# Side-chain swaps in a nanobody against a DUF1844 protein

Target, a DUF1844 domain-containing protein from an Acidobacteriota bacterium: MADQPQITFTLFVLSLAASAEIHLGSLPPPGSDKPQPPNLKAASHLIEVLAMLKDKTSGNLDEDEERRVDSVLYDLRLRFVEASGGEKRVVEP

Starting nanobody, numbered sequentially along the chain: QVQLQESGGGLVQAGGSLRLSCAASGSISDSSRTTWYRQAPGKQREWVATMSSFGGLGYASSVEGRFTLSRDNAKNTVYLQMNSLKPEDTAVYYCNLEDPEYSYWGQGTQVTVSS

Here is the predicted structure of the unmutated complex.
């Protein structure tokens, strides 16, 4: 696997999720030392792509794949609202 | 509420290894992500590594290939394995856990790498 990784549905979903998190400002781009400002239009588009993939693969996913795409969509939509709506509450030690 | 406890810091010679732990207790969201930051004296705090709620991993370029994140869900603990340590890795390392509503911080753990 180290030299020729096999592409799976789950790996593809996770790669799209990572791209969406980068656009949401939650995860830095590869090779960067800090997150970039949110690009909500790009993040929204990737979330829509994931929703479309779930719809087009309906009935053709195993349970782990289905749970993964559902979890990813749920979390990304929450993160989108977070990125749209304002600052989090900081809890100090 | 979530409480974070960092541990595993200490003094180590250059080329050595340490494993930091960020143990979380309390009501931990499945949508949380964990980030390590570090701050050396007189410098701004810098991002080191992030584990997303999906298990996606990101590393700062200065540590990529040397540091590795992992997680033990049964213990609600995220680990930062630090190999091939250099004097420039000397810093207080902070764990941050974020969910959609809250950003939680630990007290930090000192890492000192002697040349």
């Amino acid at each position: 696997m180290a030299d020729q990784p096999q592409i799976t549905f789950t790996l593809f979903v996770l790669s799209l999720a990572a791209s969406a998190e980068i656009h949401l400002g939650s995860l830095p781009p590869p090779g960067s030392d800090k997150p970039q400002p949110p690009n909500l239009k790009a993040a929204s588009h990737l979330i829509e792509v994931l929703a479309m993939l779930k719809d087009k693969t309906s009935g053709n996913l195993d349970e782990d794949e289905e749970r993964r795409v559902d979890s990813v969509l749920y979390d990304l939509r929450l993160r989108f609202v977070e990125a749209s709506g304002g600052e989090k509450r900081v809890v100090e030690p | 509420q979530v409480q974070l406890q960092e541990s595993g810091g200490g003094l180590v010679q250059a080329g050595g290894s340490l494993r930091l732990s960020c143990a979380a207790s309390g009501s931990i969201s499945d949508s949380s992500r964990t980030t390590w930051y570090r701050q050396a004296p007189g410098k701004q705090r810098e991002w080191v590594a992030t584990m997303s709620s999906f298990g996606g991993l990101g590393y700062a370029s200065s540590v990529e290939g040397r540091f590795t994140l992992s997680r033990d869900n049964a213990k609600n603990t995220v680990y930062l394995q630090m190999n091939s340590l250099k004097p420039e890795d000397t810093a207080v390392y902070y764990c941050n856990l974020e969910d959609p509503e809250y950003s939680y911080w630990g007290q930090g753990t000192q890492v000192t790498v002697s040349s």

All structures and binding effects described here were computed, and would have to be checked by experiment.

1. The D30R/F54Y mutant had higher predicted affinity than the starting nanobody, which could not be placed reliably on the target. In CDR2, Tyr54 lay against target Leu14, Ala17, Ser71, Val72 and Asp75, and hydrogen-bonded to Glu21. Arg30, in CDR1, made no lasting contact. The hydroxyl that distinguishes tyrosine from phenylalanine may have anchored the ring, although the swaps were not tested separately. This mutant became the baseline.

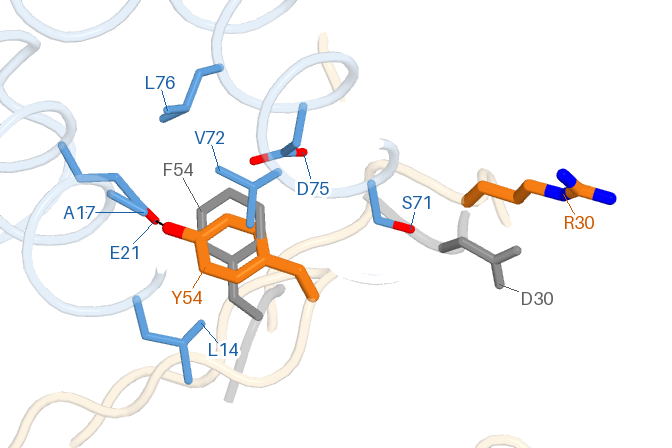
F54Y and D30R, with old side chains in gray, new ones in orange and target residues, including Ala17, Glu21, Val72 and Asp75, in blue. Only one of the repeated predictions is pictured each time, with dashes for its possible hydrogen bonds; only those that persist from model to model count as bonds in the text.

2. G56V raised predicted affinity and was kept. Gly56, in CDR2, had made no consistent contact, whereas valine rested on target Leu14 and Ala18. A small branched side chain probably helped by covering this nonpolar patch of helix.

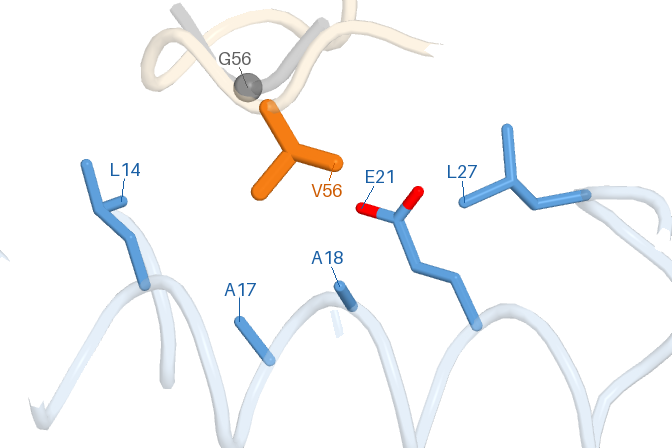
G56V with target Leu14, Ala17 and Ala18.

3. Predicted affinity was much lower for Y54I/P100V. Ile54 still touched target Val72 and Asp75 and made a backbone hydrogen bond to Arg68, but lacked the tyrosine's contacts with Ala17, Glu21 and Ser71. In CDR3, Val100 met target Leu78 as proline had. Binder Arg33 switched its salt bridge from target Glu21 to Glu82, binder Val56 left Leu14, and binder Glu98 lost its backbone bond to Arg79. These changes suggested a shifted interface, to which either swap could have contributed.

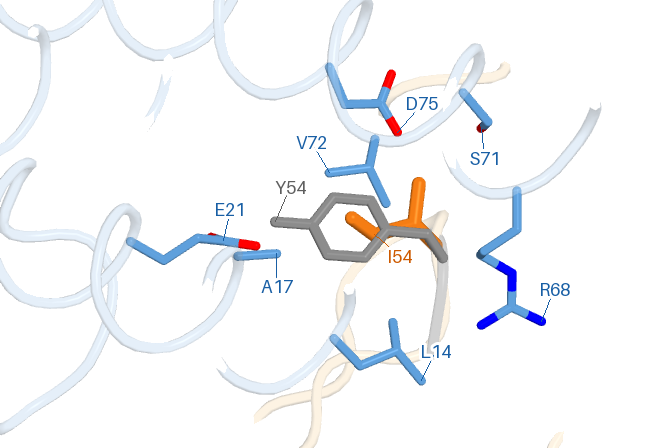
Y54I with target Glu21, Arg68, Val72 and Asp75.

4. S31G/S53M also gave much lower predicted affinity, and no reliable binding mode remained. In the baseline, the backbone of Ser31 (CDR1) hydrogen-bonded to target Arg79, and Ser53 (CDR2) hydrogen-bonded to target Asp75. Glycine may have loosened CDR1, or methionine may have crowded a site suited to a small polar group.

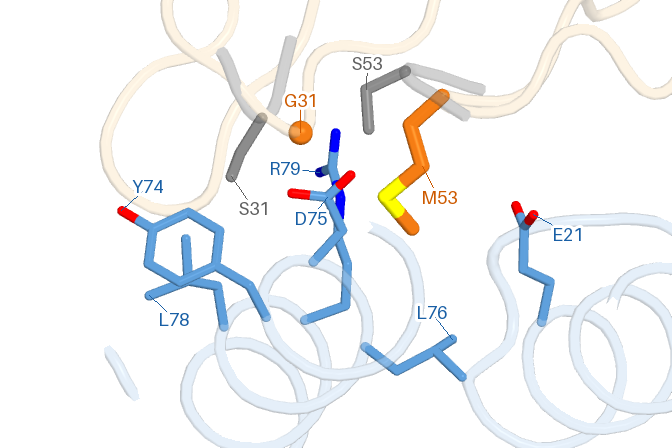
S31G and S53M with target Asp75 and Arg79.

5. With G58H, predicted affinity fell sharply. Gly58, in CDR2, had only grazed target Leu27, and histidine pressed against it. However, binder Val56 lost contact with target Ala18, and binder Ser61 lost a backbone hydrogen bond to target Asp33. The added bulk appeared to displace neighbouring residues, costing more than it contributed.

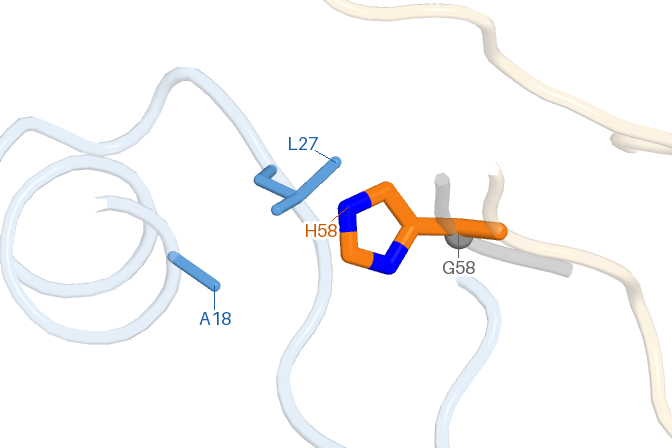
G58H with target Ala18 and Leu27.

6. R33Y lowered predicted affinity substantially. Arg33, in CDR1, had formed a salt bridge with target Glu21 despite lying near the positive charge of target Arg79. Tyrosine hydrogen-bonded to Glu21 and packed against both residues, but binder Ser31 lost its backbone bond to Arg79 and binder Tyr54 drew away from target Ser71. A neutral ring was apparently a poor substitute for the charge pair, even though it removed a possible repulsion.

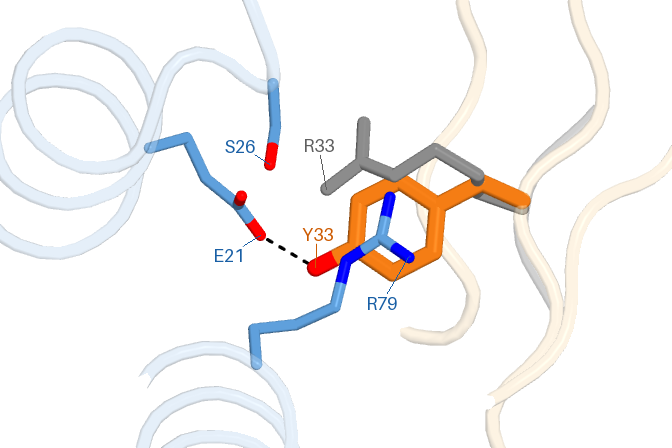
R33Y with target Glu21, Ser26 and Arg79.

7. The Y54Q/P100V mutant was far below the baseline in predicted affinity. Gln54 hydrogen-bonded to target Arg68, Ser71 and Asp75 and touched Val72, but no longer reached Ala17 or Glu21. Val100 stayed on target Leu78. Binder Arg33 again traded Glu21 for Glu82, binder Val56 left Leu14, and binder Glu98 stopped packing against Lys88. The new polar bonds, including one from binder Arg30 to target Ser71, did not appear to compensate.

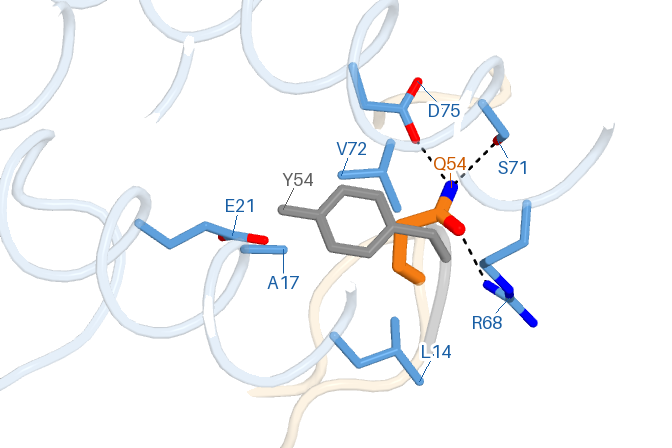
Y54Q with target Glu21, Arg68, Ser71 and Asp75.

8. For Y54Q/Y102F, predicted affinity was again much lower. Gln54 bonded to target Arg68, Ser71 and Asp75 at the expense of Ala17 and Glu21. In CDR3, Phe102 kept the tyrosine's contact with target Arg89 and added Val91. Binder Arg30 and Ser31 gained polar contacts with target Asp75, but the salt bridge from binder Arg33 to Glu21 broke. That bridge had disappeared in each mutant lacking Tyr54, suggesting that the ring helped hold CDR1 in position.

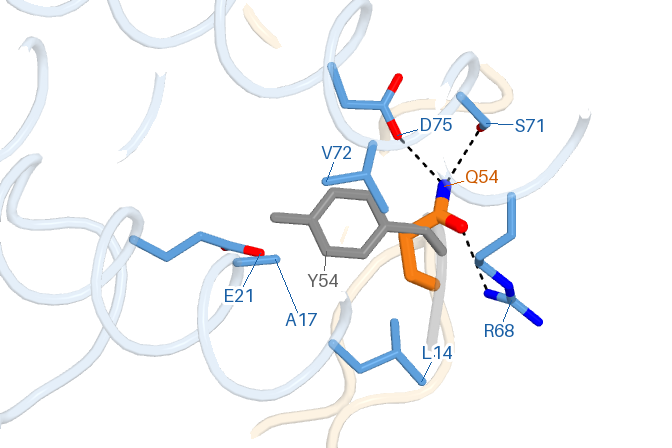
Y54Q with target Ala17, Glu21, Arg68 and Asp75.

9. Y102F alone left predicted affinity essentially unchanged and was not adopted. Phenylalanine lay against target Arg89 as tyrosine had, and binder Arg33 gained a hydrogen bond to the backbone of target Ser26. The hydroxyl at position 102 therefore seemed dispensable, which pointed to Y54Q as the main cause of the preceding loss.

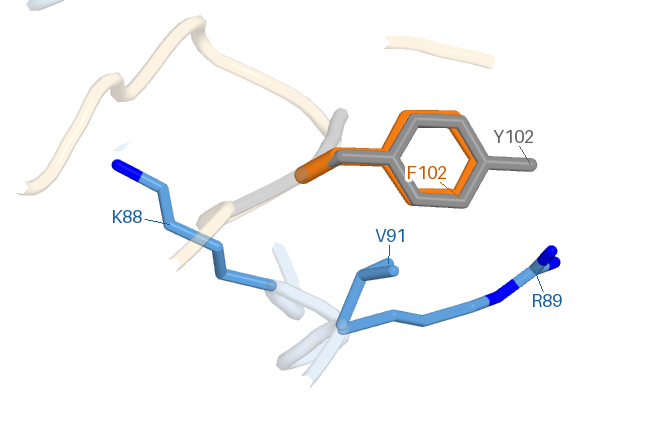
Y102F with target Lys88, Arg89 and Val91.

10. A large drop in predicted affinity followed S53R/D99H, and the nanobody could no longer be placed with confidence. Ser53 had bonded to target Asp75, and the backbone of Asp99, in CDR3, to target Lys88. Arginine can pair with aspartate, but may have been too long for this site. An effect of the histidine could not be excluded.

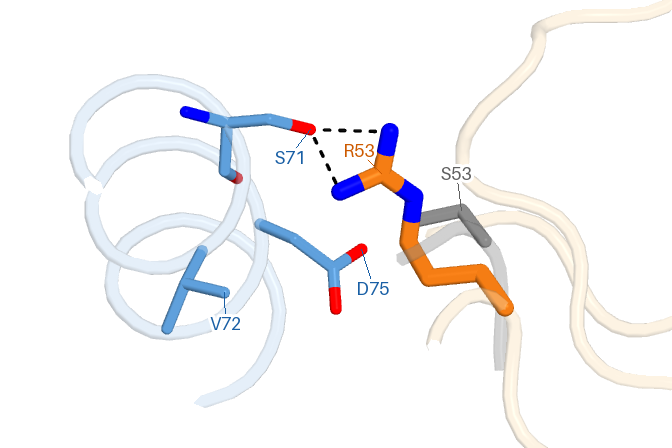
S53R with target Ser71, Val72 and Asp75.

11. Predicted affinity was lower with S53A/E98D. Ala53, lacking a hydroxyl, lost the bond to target Asp75. In CDR3, Asp98 retained the glutamate's backbone bond to target Arg79, its salt bridge with Lys88 and its proximity to the like-charged Glu82, and added a salt bridge with Arg79. Binder Ser31 and Arg33 gained hydrogen bonds to target Asp75 and Ser26, respectively. The missing serine hydroxyl was a plausible cause of the decline, but was not isolated.

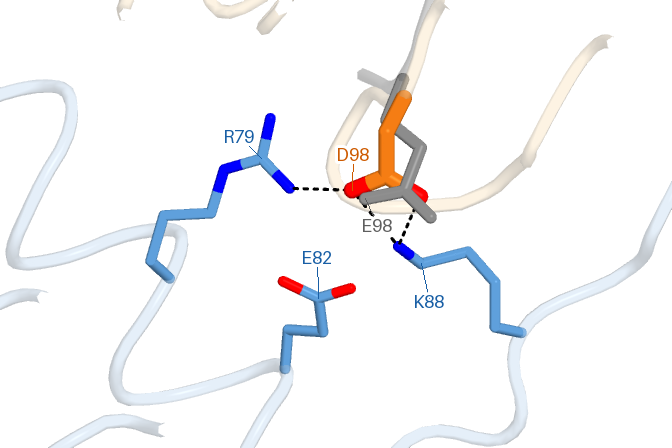
E98D with target Arg79, Glu82 and Lys88.

12. R30D/P100D reduced predicted affinity. In this baseline Arg30 rested on target Tyr74, a contact that the restored aspartate did not make. Asp100 remained against target Leu78, placing a charge beside a nonpolar side chain. Binder Ser53 lost its bond to target Asp75, and binder Glu98 its backbone bond to Arg79, so the swaps may have disturbed the surrounding loops.

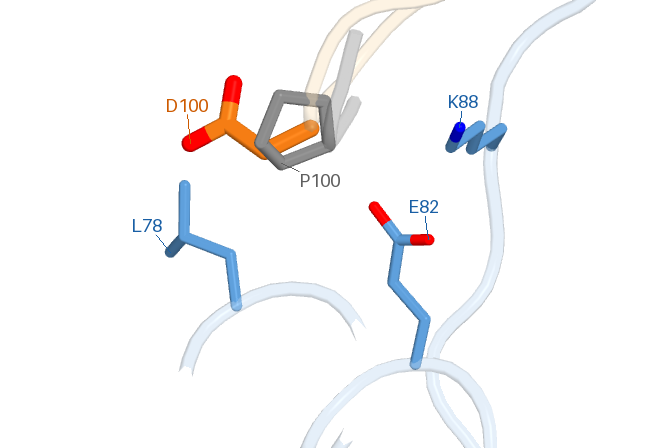
P100D with target Leu78, Glu82 and Lys88.

13. The R30P/D99Y mutant likewise had lower predicted affinity. Pro30 gave up the contact with target Tyr74, while Tyr99 kept the backbone bond to target Lys88 and added nothing through its ring. The bond from binder Ser53 to target Asp75 was lost, as in the other mutant that replaced Arg30. This hinted at an indirect role for the arginine in positioning CDR2.

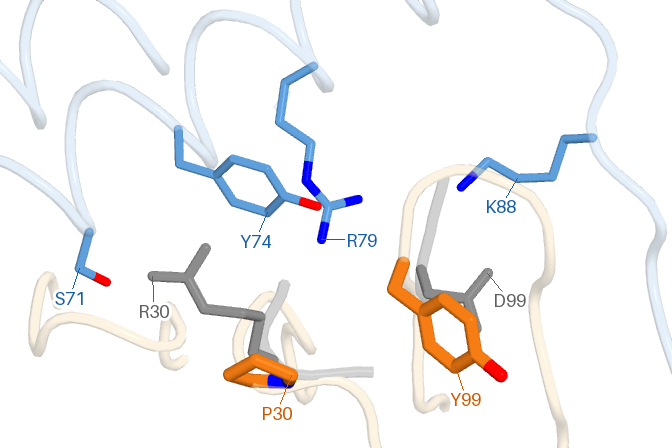
D99Y and R30P with target Tyr74, Arg79 and Lys88.

14. Predicted affinity rose with E101Y/Y102I, which became the baseline. Glu101, in CDR3, had contributed only a main-chain pairing with target Arg89. Tyr101 preserved it, lay against target Glu82 and Gly86, and made a backbone hydrogen bond to Glu82. Ile102 touched target Val91 as well as Arg89, and binder Tyr54 gained a backbone bond to target Arg68. Replacing an acid with a ring near Glu82 may have added packing and eased repulsion, though the gain could not be assigned to one swap.

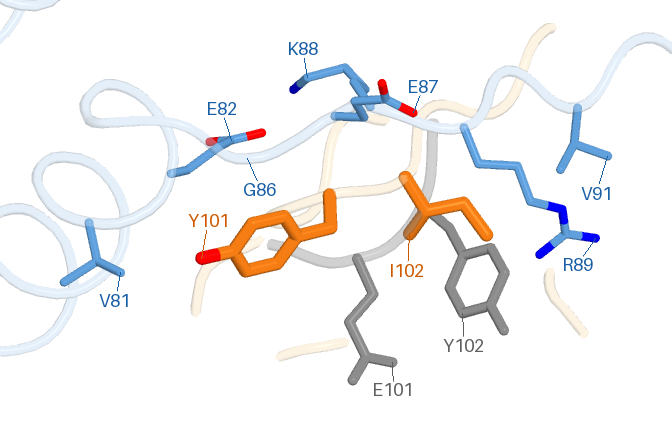
E101Y and Y102I with target Glu82, Gly86, Arg89 and Val91.

15. S32D/P100V gave much lower predicted affinity than the new baseline. Position 32, in CDR1, only brushed target Arg79 as either serine or aspartate, so no salt bridge resulted. Pro100 had rested on target Leu78 and Arg79, whereas valine met Leu78 and Glu82. Binder Tyr101 lost its contacts with Glu82 and Gly86. Proline's rigid backbone may have been holding the adjacent tyrosine in place, although Asp32 could also have contributed.

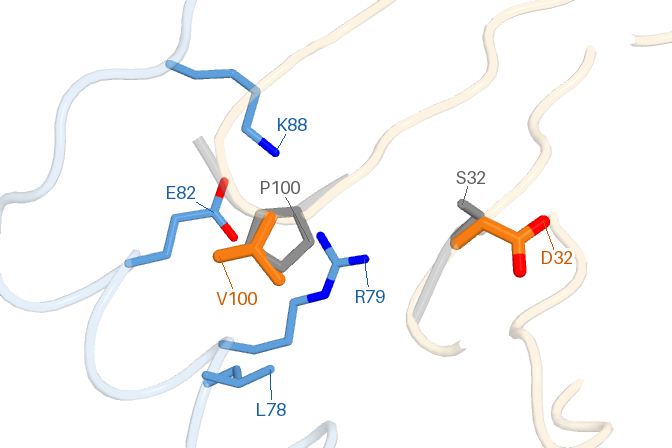
P100V and S32D with target Leu78, Arg79 and Glu82.

16. L57T made little difference to predicted affinity and was not retained. Neither side chain at this CDR2 position engaged the target consistently. The backbone bond from binder Tyr54 to target Arg68 disappeared, suggesting that it mattered little.

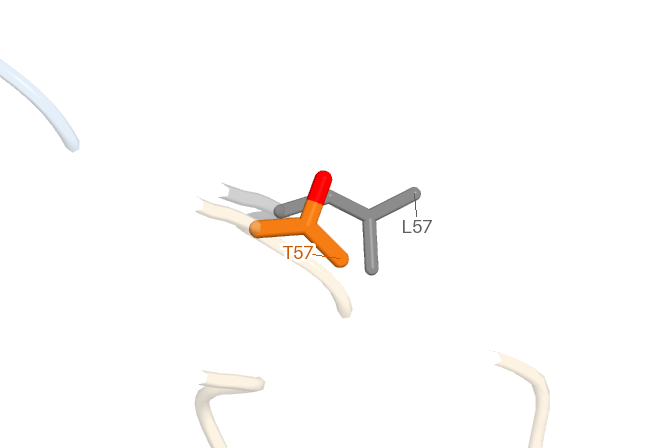
L57T, with no target residue near enough to be shown.

17. T50S/D99P had higher predicted affinity and was carried forward. Thr50, in CDR2, had packed against target Leu27, which serine only skimmed. Asp99 had lightly touched target Arg79, Glu82 and Lys88, and proline remained marginally in contact with Arg79 and Glu82. Binder Arg33 was no longer close to the like-charged Arg79, but binder Ile102 lost its contacts with target Arg89 and Val91. The contacts did not clearly explain the gain; a second proline beside Pro100 may have stiffened CDR3.

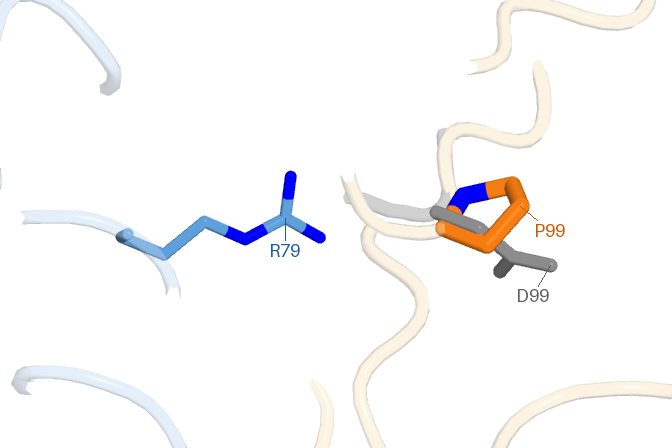
D99P with target Arg79.

The best design carried D30R/T50S/F54Y/G56V/D99P/E101Y/Y102I. It had a confidently modelled interface and far higher predicted affinity than the starting nanobody.

Final sequence: QVQLQESGGGLVQAGGSLRLSCAASGSISRSSRTTWYRQAPGKQREWVASMSSYGVLGYASSVEGRFTLSRDNAKNTVYLQMNSLKPEDTAVYYCNLEPPYISYWGQGTQVTVSS

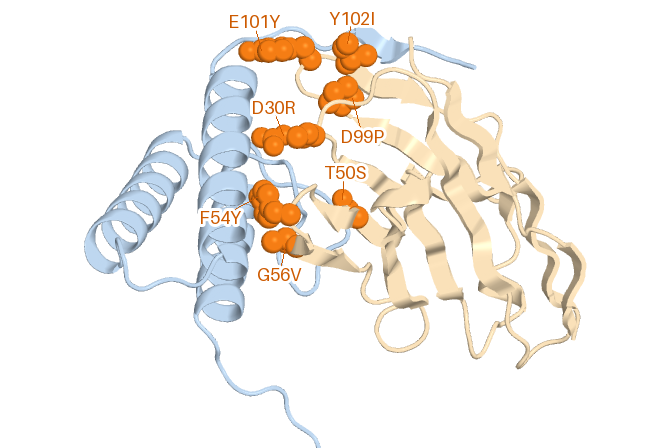
The final complex, with the target in pale blue, the nanobody in pale orange and side chains that differ from the start as orange spheres.

On the target's helices, the predictions favored a ring with a hydroxyl at binder position 54, covering Ala17, Ser71, Val72 and Asp75 while bonding to Glu21. They also favored a small hydrophobic side chain at 56, against target Leu14 and Ala18, and arginine at 33 to pair with Glu21. Binder Ser31 and Ser53 supplied small polar groups to target Asp75. Mutants replacing these serines or binder Arg30 all had lower predicted affinity, though none isolated those swaps.

Toward the target's C-terminus, the favored design placed an acid at binder position 98 against Lys88, proline at 100 on Leu78 and Arg79, and tyrosine at 101 over Glu82 and Gly86. The main chains of binder Tyr101, Ser103 and Trp105 paired with the target strand at Arg89 and Val91. Framework Trp47 added packing against target Pro28 and Asp33. Binder positions 57 and 102 appeared tolerant of the substitutions tried.

The predictions argued against bulk at binder position 58, a neutral ring at 33, loss of the ring at 54 and, less directly, long side chains at 53 or replacement of Pro100. New contacts generally did not raise predicted affinity when they came at the cost of the salt bridge to Glu21 or the packing around it.